How does a small binder hold on to a surface where greasy side chains lie among charged ones? It has to cover the former without stranding the latter away from water. That is the problem posed by our target, a BrnT family toxin from Betaproteobacteria.

The target: MRPKHCLIDKGSSMAYIADMEFEWDETKNEACLRERGFDFAYVLKAFVDPDRLVRKDHRWDYGEDRFQLMGVVEERVFVVIYTVRKRAVRIISARKANSREVTQYENNASES

The starting nanobody: DVQLVESGGGLVQAGGSLRLSCAASGFTISDNIMYWGRQAPGKGREWVSGILVAFNIEAYASSVKGRFTISRDNAKNTLYLQMNNLKPEDTALYYCARDLDLGNGQLYWGQGTQVTVSS

Predicted starting complex, target first:
């Protein structure tokens, strides 16, 4: 079974999380802040959302696995694209979820 | 065996402070996402705070932001919740929880510690 909050495969994922850092392209981060009103550091809180949805992105051959996370930050759903490197989780892009994505997130969330 | 033992609850006046502890055994909290939740009488369980321990990334429910602080001591394998400016609506049984990495974020909860805030 693959853990949803774990950024890596089951079996050894806990150890890899402990050794990892978040990273990103600072030019993209600055553009996100300018154009969308938040930076990548702000959306890291989405990784703590107990109801987050994570799936592997198969749209293209990126040369590495990419993942899509939908998670809540301050009562708003965000979509974060990231990849897992040897010692880092690299944030590729981040945006607010659209209405269809919010519905998908809400339908998958358990009643608390 | 995995065990979560909460402590530090009690009776406190509104505006007061309390610090909860969650001693973990059978696993290492630094490799996990850890949570605090609470359940008031006659209500469902409510998420309060969480921490992705390895990265020190913290998140809070809007009802407690600015008043509550999650933290941990990795050497003691213990999670904490500092609760300041307590209000009567904070009265609840408080639980810590571990994300089990199973399916849709299934959680393992402790037994809980009672917090009662009088006006």
């Amino acid at each position: 079974m693959r853990p949803k909050h774990c950024l890596i495969d089951k079996g050894s994922s806990m150890a890899y999380i402990a050794d990892m850092e978040f990273e990103w392209d600072e030019t993209k981060n600055e553009a996100c802040l300018r154009e969308r009103g938040f930076d990548f550091a702000y959306v890291l809180k989405a990784f703590v959302d107990p109801d987050r949805l994570v799936r592997k992105d198969h749209r293209w051959d990126y040369g590495e696995d990419r993942f899509q996370l939908m998670g809540v930050v301050e009562e708003r759903v965000f979509v974060v694209i990231y990849t897992v490197r040897k010692r880092a989780v690299r944030i590729i892009s981040a945006r607010k979820a659209n209405s269809r994505e919010v519905t998908q997130y809400e339908n998958n969330a358990s009643e608390s | 065996d995995v065990q979560l033992v909460e402590s530090g609850g009690g009776l406190v006046q509104a505006g007061g402070s309390l610090r909860l502890s969650c001693a973990a055994s059978g696993f290492t909290i630094s490799d996990n996402i850890m949570y605090w939740g609470r359940q008031a009488p006659g209500k469902g369980r409510e998420w309060v705070s969480g921490i992705l321990v390895a990265f020190n990334i913290e998140a809070y429910a809007s009802s407690v932001k600015g008043r509550f602080t999650i933290s941990r001591d990795n050497a003691k394998n213990t999670l904490y919740l500092q609760m300041n400016n307590l209000k009567p609506e904070d009265t609840a049984l408080y639980y810590c929880a571990r994300d089990l990495d199973l399916g849709n974020g299934q959680l393992y909860w402790g037994q809980g510690t009672q917090v009662t805030v009088s006006s």

Numbering runs sequentially along each chain, not by an antibody scheme. Every structure and binding effect here comes from computation rather than measurement. All changes are in the binder, and each variant is built on and compared with the reference, the best design so far.

## N104D

N104 lies in CDR3, its partners unknown because the starting design has no reliable placement on the target. Could N104D cost the binder some grip? Yes, the predicted grip loosens. The variant cannot be placed either, so no contact explains why.

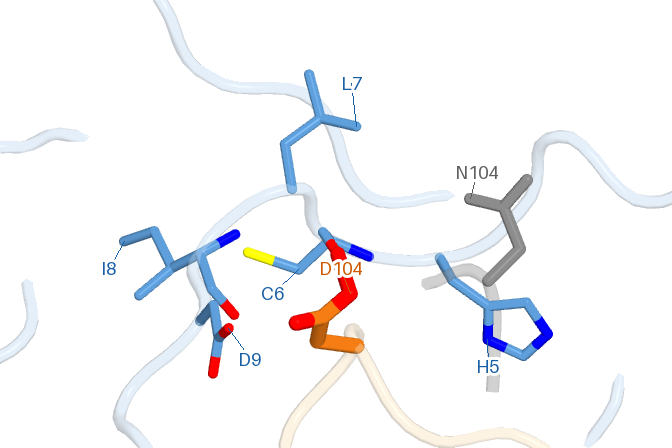
N104D near target H5 to D9 (blue), with the old binder laid onto the new pose, the old side chain gray and the new one orange. Here and below, any dashes link polar atoms that lie close in one sampled model; the text counts only contacts that most of the models share.

## D31I

D31, in CDR1, likewise has no assignable partner. What does D31I do to affinity? It lowers it, in the prediction. A charge gives way to a hydrocarbon, but without a trustworthy pose the cause stays open.

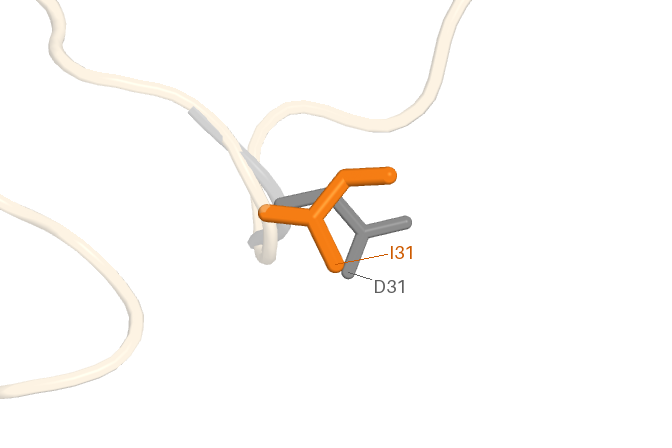
D31I, with the old binder laid onto the new pose and no target residue close enough to draw.

## I33Q/F55A/D99N

Now take one residue from each CDR, all with unknown contacts. Does the I33Q/F55A/D99N variant lose affinity? Yes, computed affinity is lost. The pose remains uncertain, and we cannot separate the three changes.

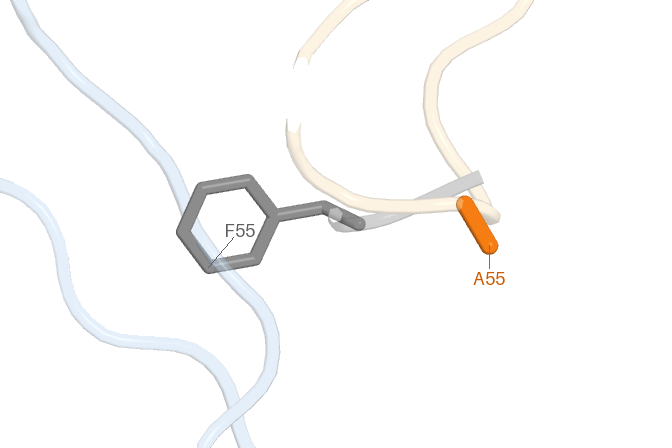
F55A, with the old binder laid onto the new pose and no target residue within drawing range.

## G105A

G105, in CDR3, has no side chain and no known partner. Does the G105A variant gain or lose affinity? It gains a great deal of predicted affinity and becomes the reference. The binder now has a credible pose, with A105 against target P50. The methyl group probably supplies a snug contact and may also steady the loop.

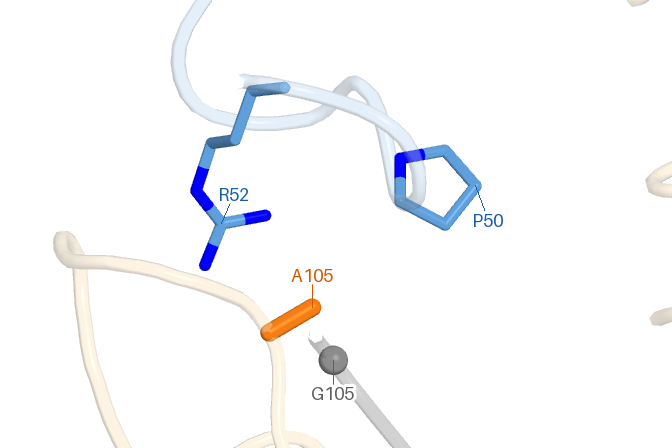
G105A beside target P50 and R52.

## A105D

With A105 resting on target P50, could A105D weaken the hold? Yes, the modelled hold weakens sharply, and the pose is uncertain again. Alanine beats both glycine and aspartate, suggesting that this spot suits a small nonpolar group.

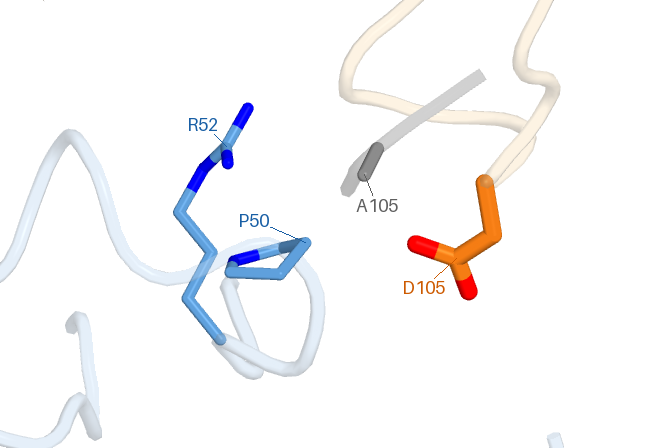
A105D laid onto the earlier pose, beside target P50 and R52.

## D101Y/N104R

In CDR3, D101 makes a backbone hydrogen bond to target R52, while N104 lies against target V54 and hydrogen-bonds to its backbone. What does D101Y/N104R do to affinity? It is predicted to lower it.

Y101 keeps the backbone bond and reaches target L7, M14 and Y16, and binder L102 gains target F22. But R104 only grazes its neighbors, so losing the V54 bond may outweigh the added packing.

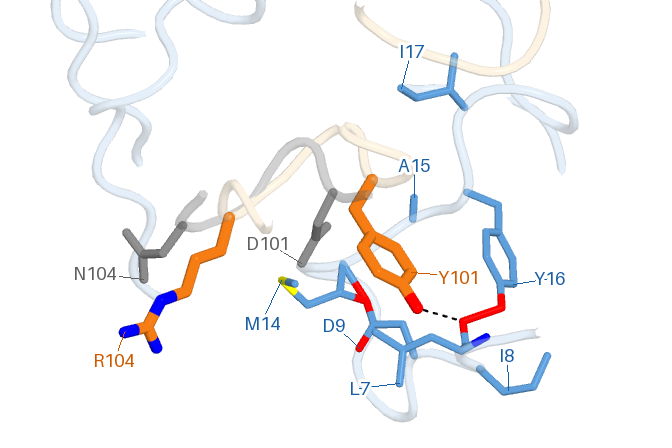
D101Y/N104R with target residues including L7, M14 and Y16.

## G103M/N104M

G103 also makes a backbone hydrogen bond to target R52, next to N104's bond to target V54. Does G103M/N104M lose affinity? Yes, modelled affinity falls. The pose shifts and M103 meets target M14, V54 and F67, while M104 finds no lasting partner. Greasy contact seems a poor substitute for the lost bonds.

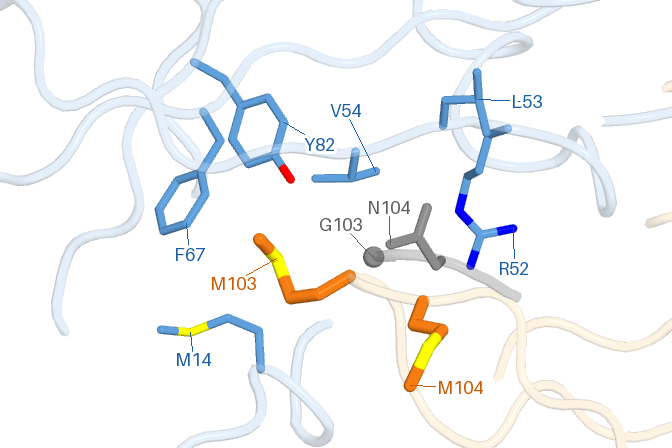
G103M/N104M with target residues including M14, R52, V54 and F67.

## I57Y

I57, in CDR2, nestles against L44 and K45 of a target helix. Does I57Y gain or lose affinity? It loses heavily in the prediction, and no dependable pose remains. The ring may be too large for the space that isoleucine fills.

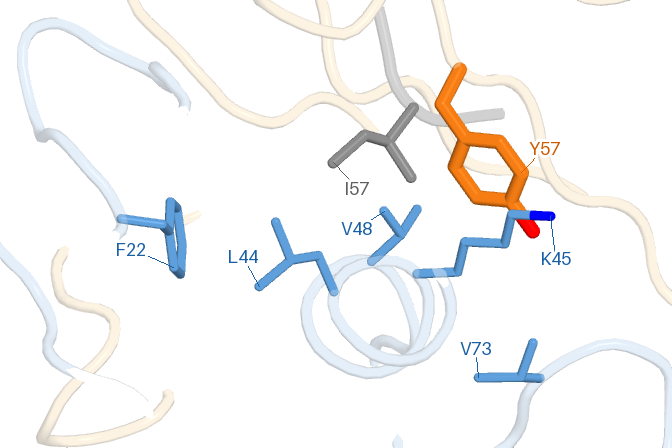
I57Y among target F22, L44, K45, V48 and V73.

## E58I/L100P

E58 in CDR2 just brushes target K45, and L100 in CDR3 has no consistent contact. Could E58I/L100P cost some grip? No, the computed grip tightens, and both changes join the reference.

I58 still only brushes target K45, and P100 skims target I17, so contacts explain little. Proline might help preshape the loop, but either change could be responsible.

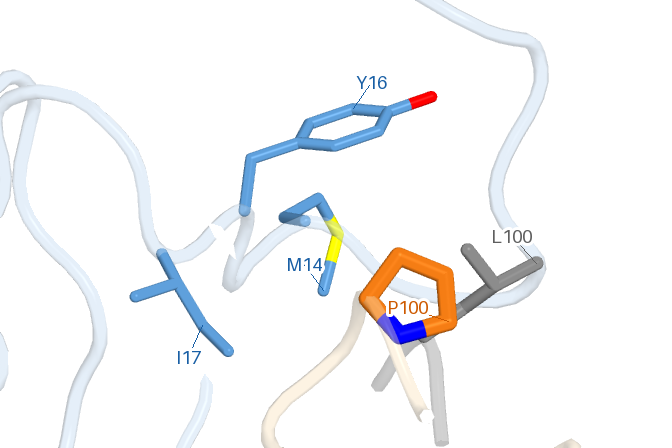
L100P near target M14, Y16 and I17.

## Y35D

Y35, in CDR1, lies on target V48 and P50 and hydrogen-bonds to target R52 and the V48 backbone. What does Y35D do to affinity? It lowers predicted affinity greatly, leaving the pose unresolved. Aspartate might seem a good partner for arginine, but it probably cannot replace tyrosine's reach and flat packing surface.

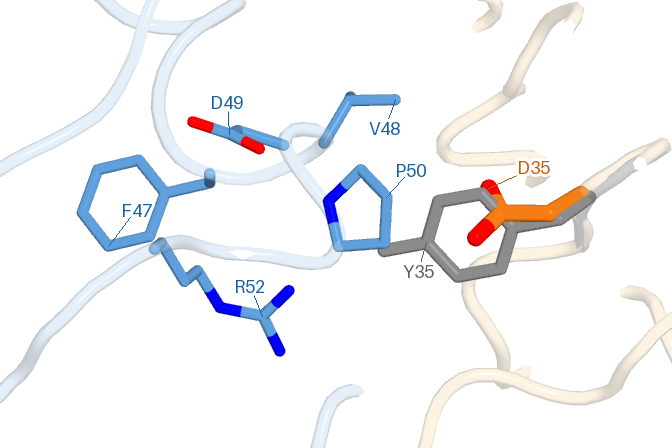
Y35D laid onto the earlier pose, near target V48, P50 and R52.

## D31E/N104D

D31 lightly touches target I17 and A18, while N104 both packs against and bonds to target V54. Does D31E/N104D lose affinity? Yes, the computed loss is large.

E31 settles against target A18, and D104 keeps a hydrogen bond to the V54 backbone but loses the packing. Partly burying a new charge may be costly, though these modest contact differences hardly explain so large a drop.

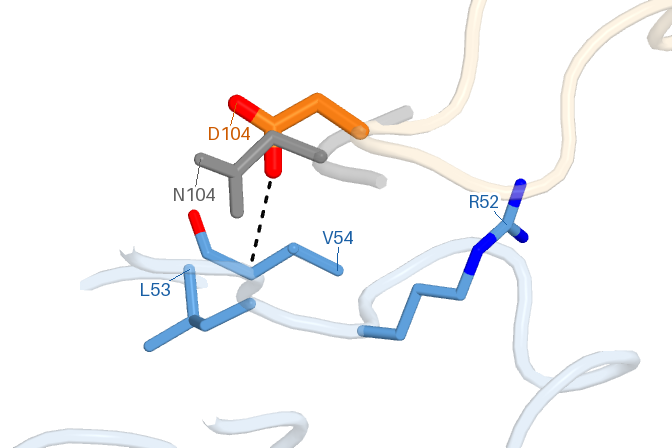
N104D beside target R52, L53 and V54.

## G50V

G50, in CDR2, is only just in contact with target V48. Does G50V gain or lose affinity? It loses a great deal, by prediction, and the binder can no longer be placed reliably. Valine may crowd the target helix or the binder's own side chains.

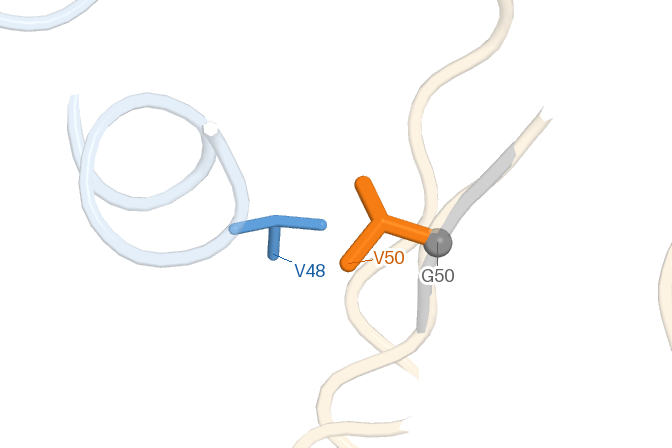
G50V laid onto the earlier pose, beside target V48.

## D101G/G103T/N104D

D101 and G103 make backbone bonds to target R52, and N104 holds target V54. Could D101G/G103T/N104D loosen the grip? Yes, the modelled grip is far looser.

G101 keeps its bond, but T103 trades its own for packing against target F67 and V84, and D104 merely grazes target R52. In the shifted pose, binder L102 gains a backbone bond to target Y82, while binder L52, I57 and S62 lose their packing with target I17, V48 and E75, respectively. Disturbing this loop apparently unsettles distant contacts too.

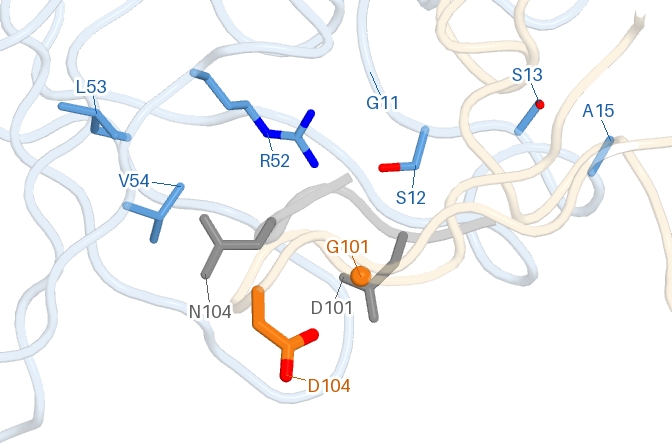
D101G and N104D with target residues including S13, R52 and V54.

## F55D/Q106Y

F55, in CDR2, covers target M20, E21 and F22, whereas Q106 in CDR3 has no regular partner. What does F55D/Q106Y do to affinity? It cuts predicted affinity steeply. D55 retains only target F22, and Y106 stays unengaged. Replacing a ring with an acid near target E21 is the likelier cause, though it is not isolated here.

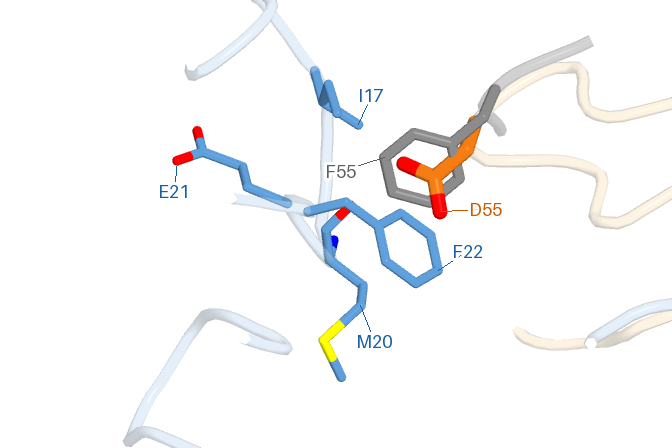
F55D with target I17, M20, E21 and F22.

## Q106R

Now change only the unengaged Q106. Does Q106R lose affinity? No, expected affinity is about the same, and the reference stays. R106 hydrogen-bonds to target S13, but such a bond may do little more than replace one with water.

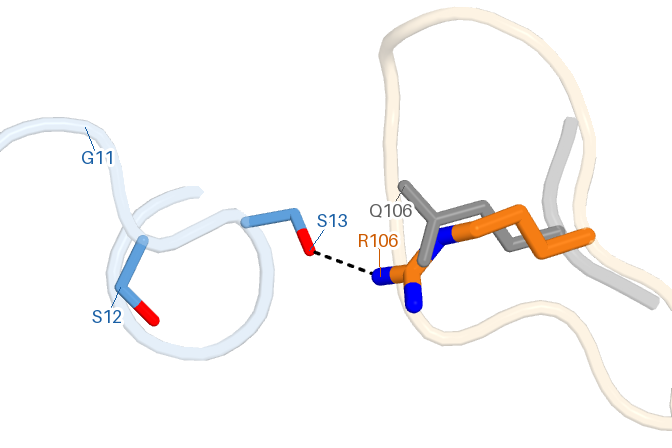
Q106R near target G11, S12 and S13.

## S30N/L52I/D101G

S30 in CDR1 skims target I17, binder L52 in CDR2 rests on target I17 and F22, and D101 has its backbone bond to target R52. Does S30N/L52I/D101G gain or lose affinity? It gains predicted affinity and becomes the reference.

N30 brushes target A18, I52 lies against target F47 and V48, and G101 keeps the bond, which needs no side chain. Binder D31 gains a salt bridge to target R2 and packing with target Y16, and binder A54 meets target A18, while binder I33 and I57 release target V48. The benefit may come from this broad resettling, with no single change identifiable as its source.

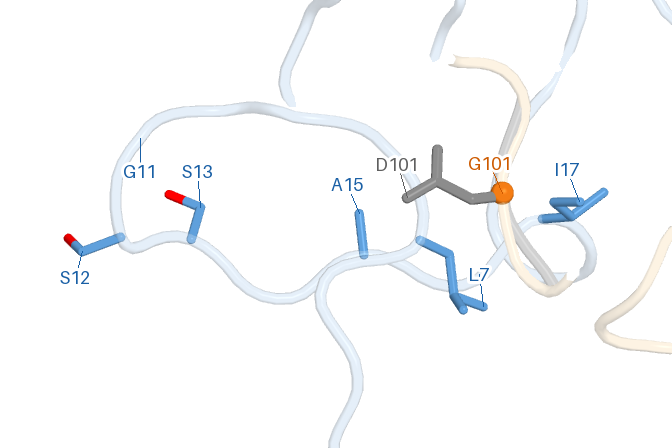
D101G with target residues including L7, S13, A15 and I17.

## What the target wants

That variant is the best overall, with far better predicted binding than the start. It carries S30N/L52I/E58I/L100P/D101G/G105A.

Its sequence: DVQLVESGGGLVQAGGSLRLSCAASGFTINDNIMYWGRQAPGKGREWVSGIIVAFNIIAYASSVKGRFTISRDNAKNTLYLQMNNLKPEDTALYYCARDPGLGNAQLYWGQGTQVTVSS

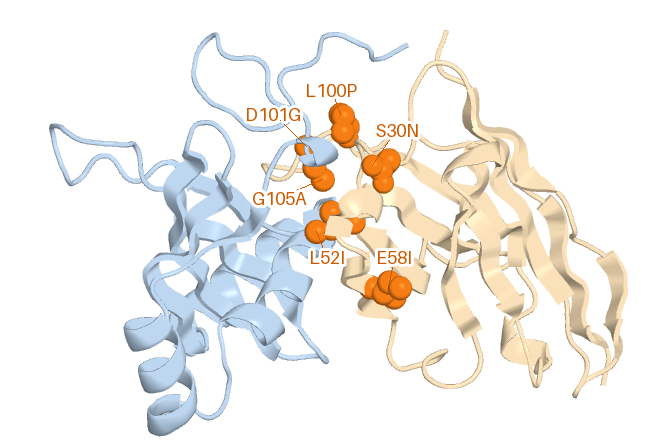
The final complex, with the target pale blue, the binder pale orange and side chains that differ from the start as orange spheres.

The predictions favor a CDR3 that makes backbone hydrogen bonds to target R52 through positions 101 to 103, with glycine at 103, a neutral asparagine at 104 for target V54, and a small alanine at 105. In the final model, binder L102 also packs among target I8, I17, F22 and F47. Binder D31, D99 and K65 form salt bridges with target R2, R52 and E74, respectively, though their separate worth is unknown.

Around the target helix ending at V48, the predictions favor tyrosine at binder position 35, glycine at 50 and a compact hydrophobic side chain at 57. An aromatic ring at 55 probably suits target M20 to F22. They disfavor aspartate at 35 and 105, and probably at 55 and 104, along with added bulk at 50 or 57 and extra packing bought at the expense of CDR3's hydrogen bonds.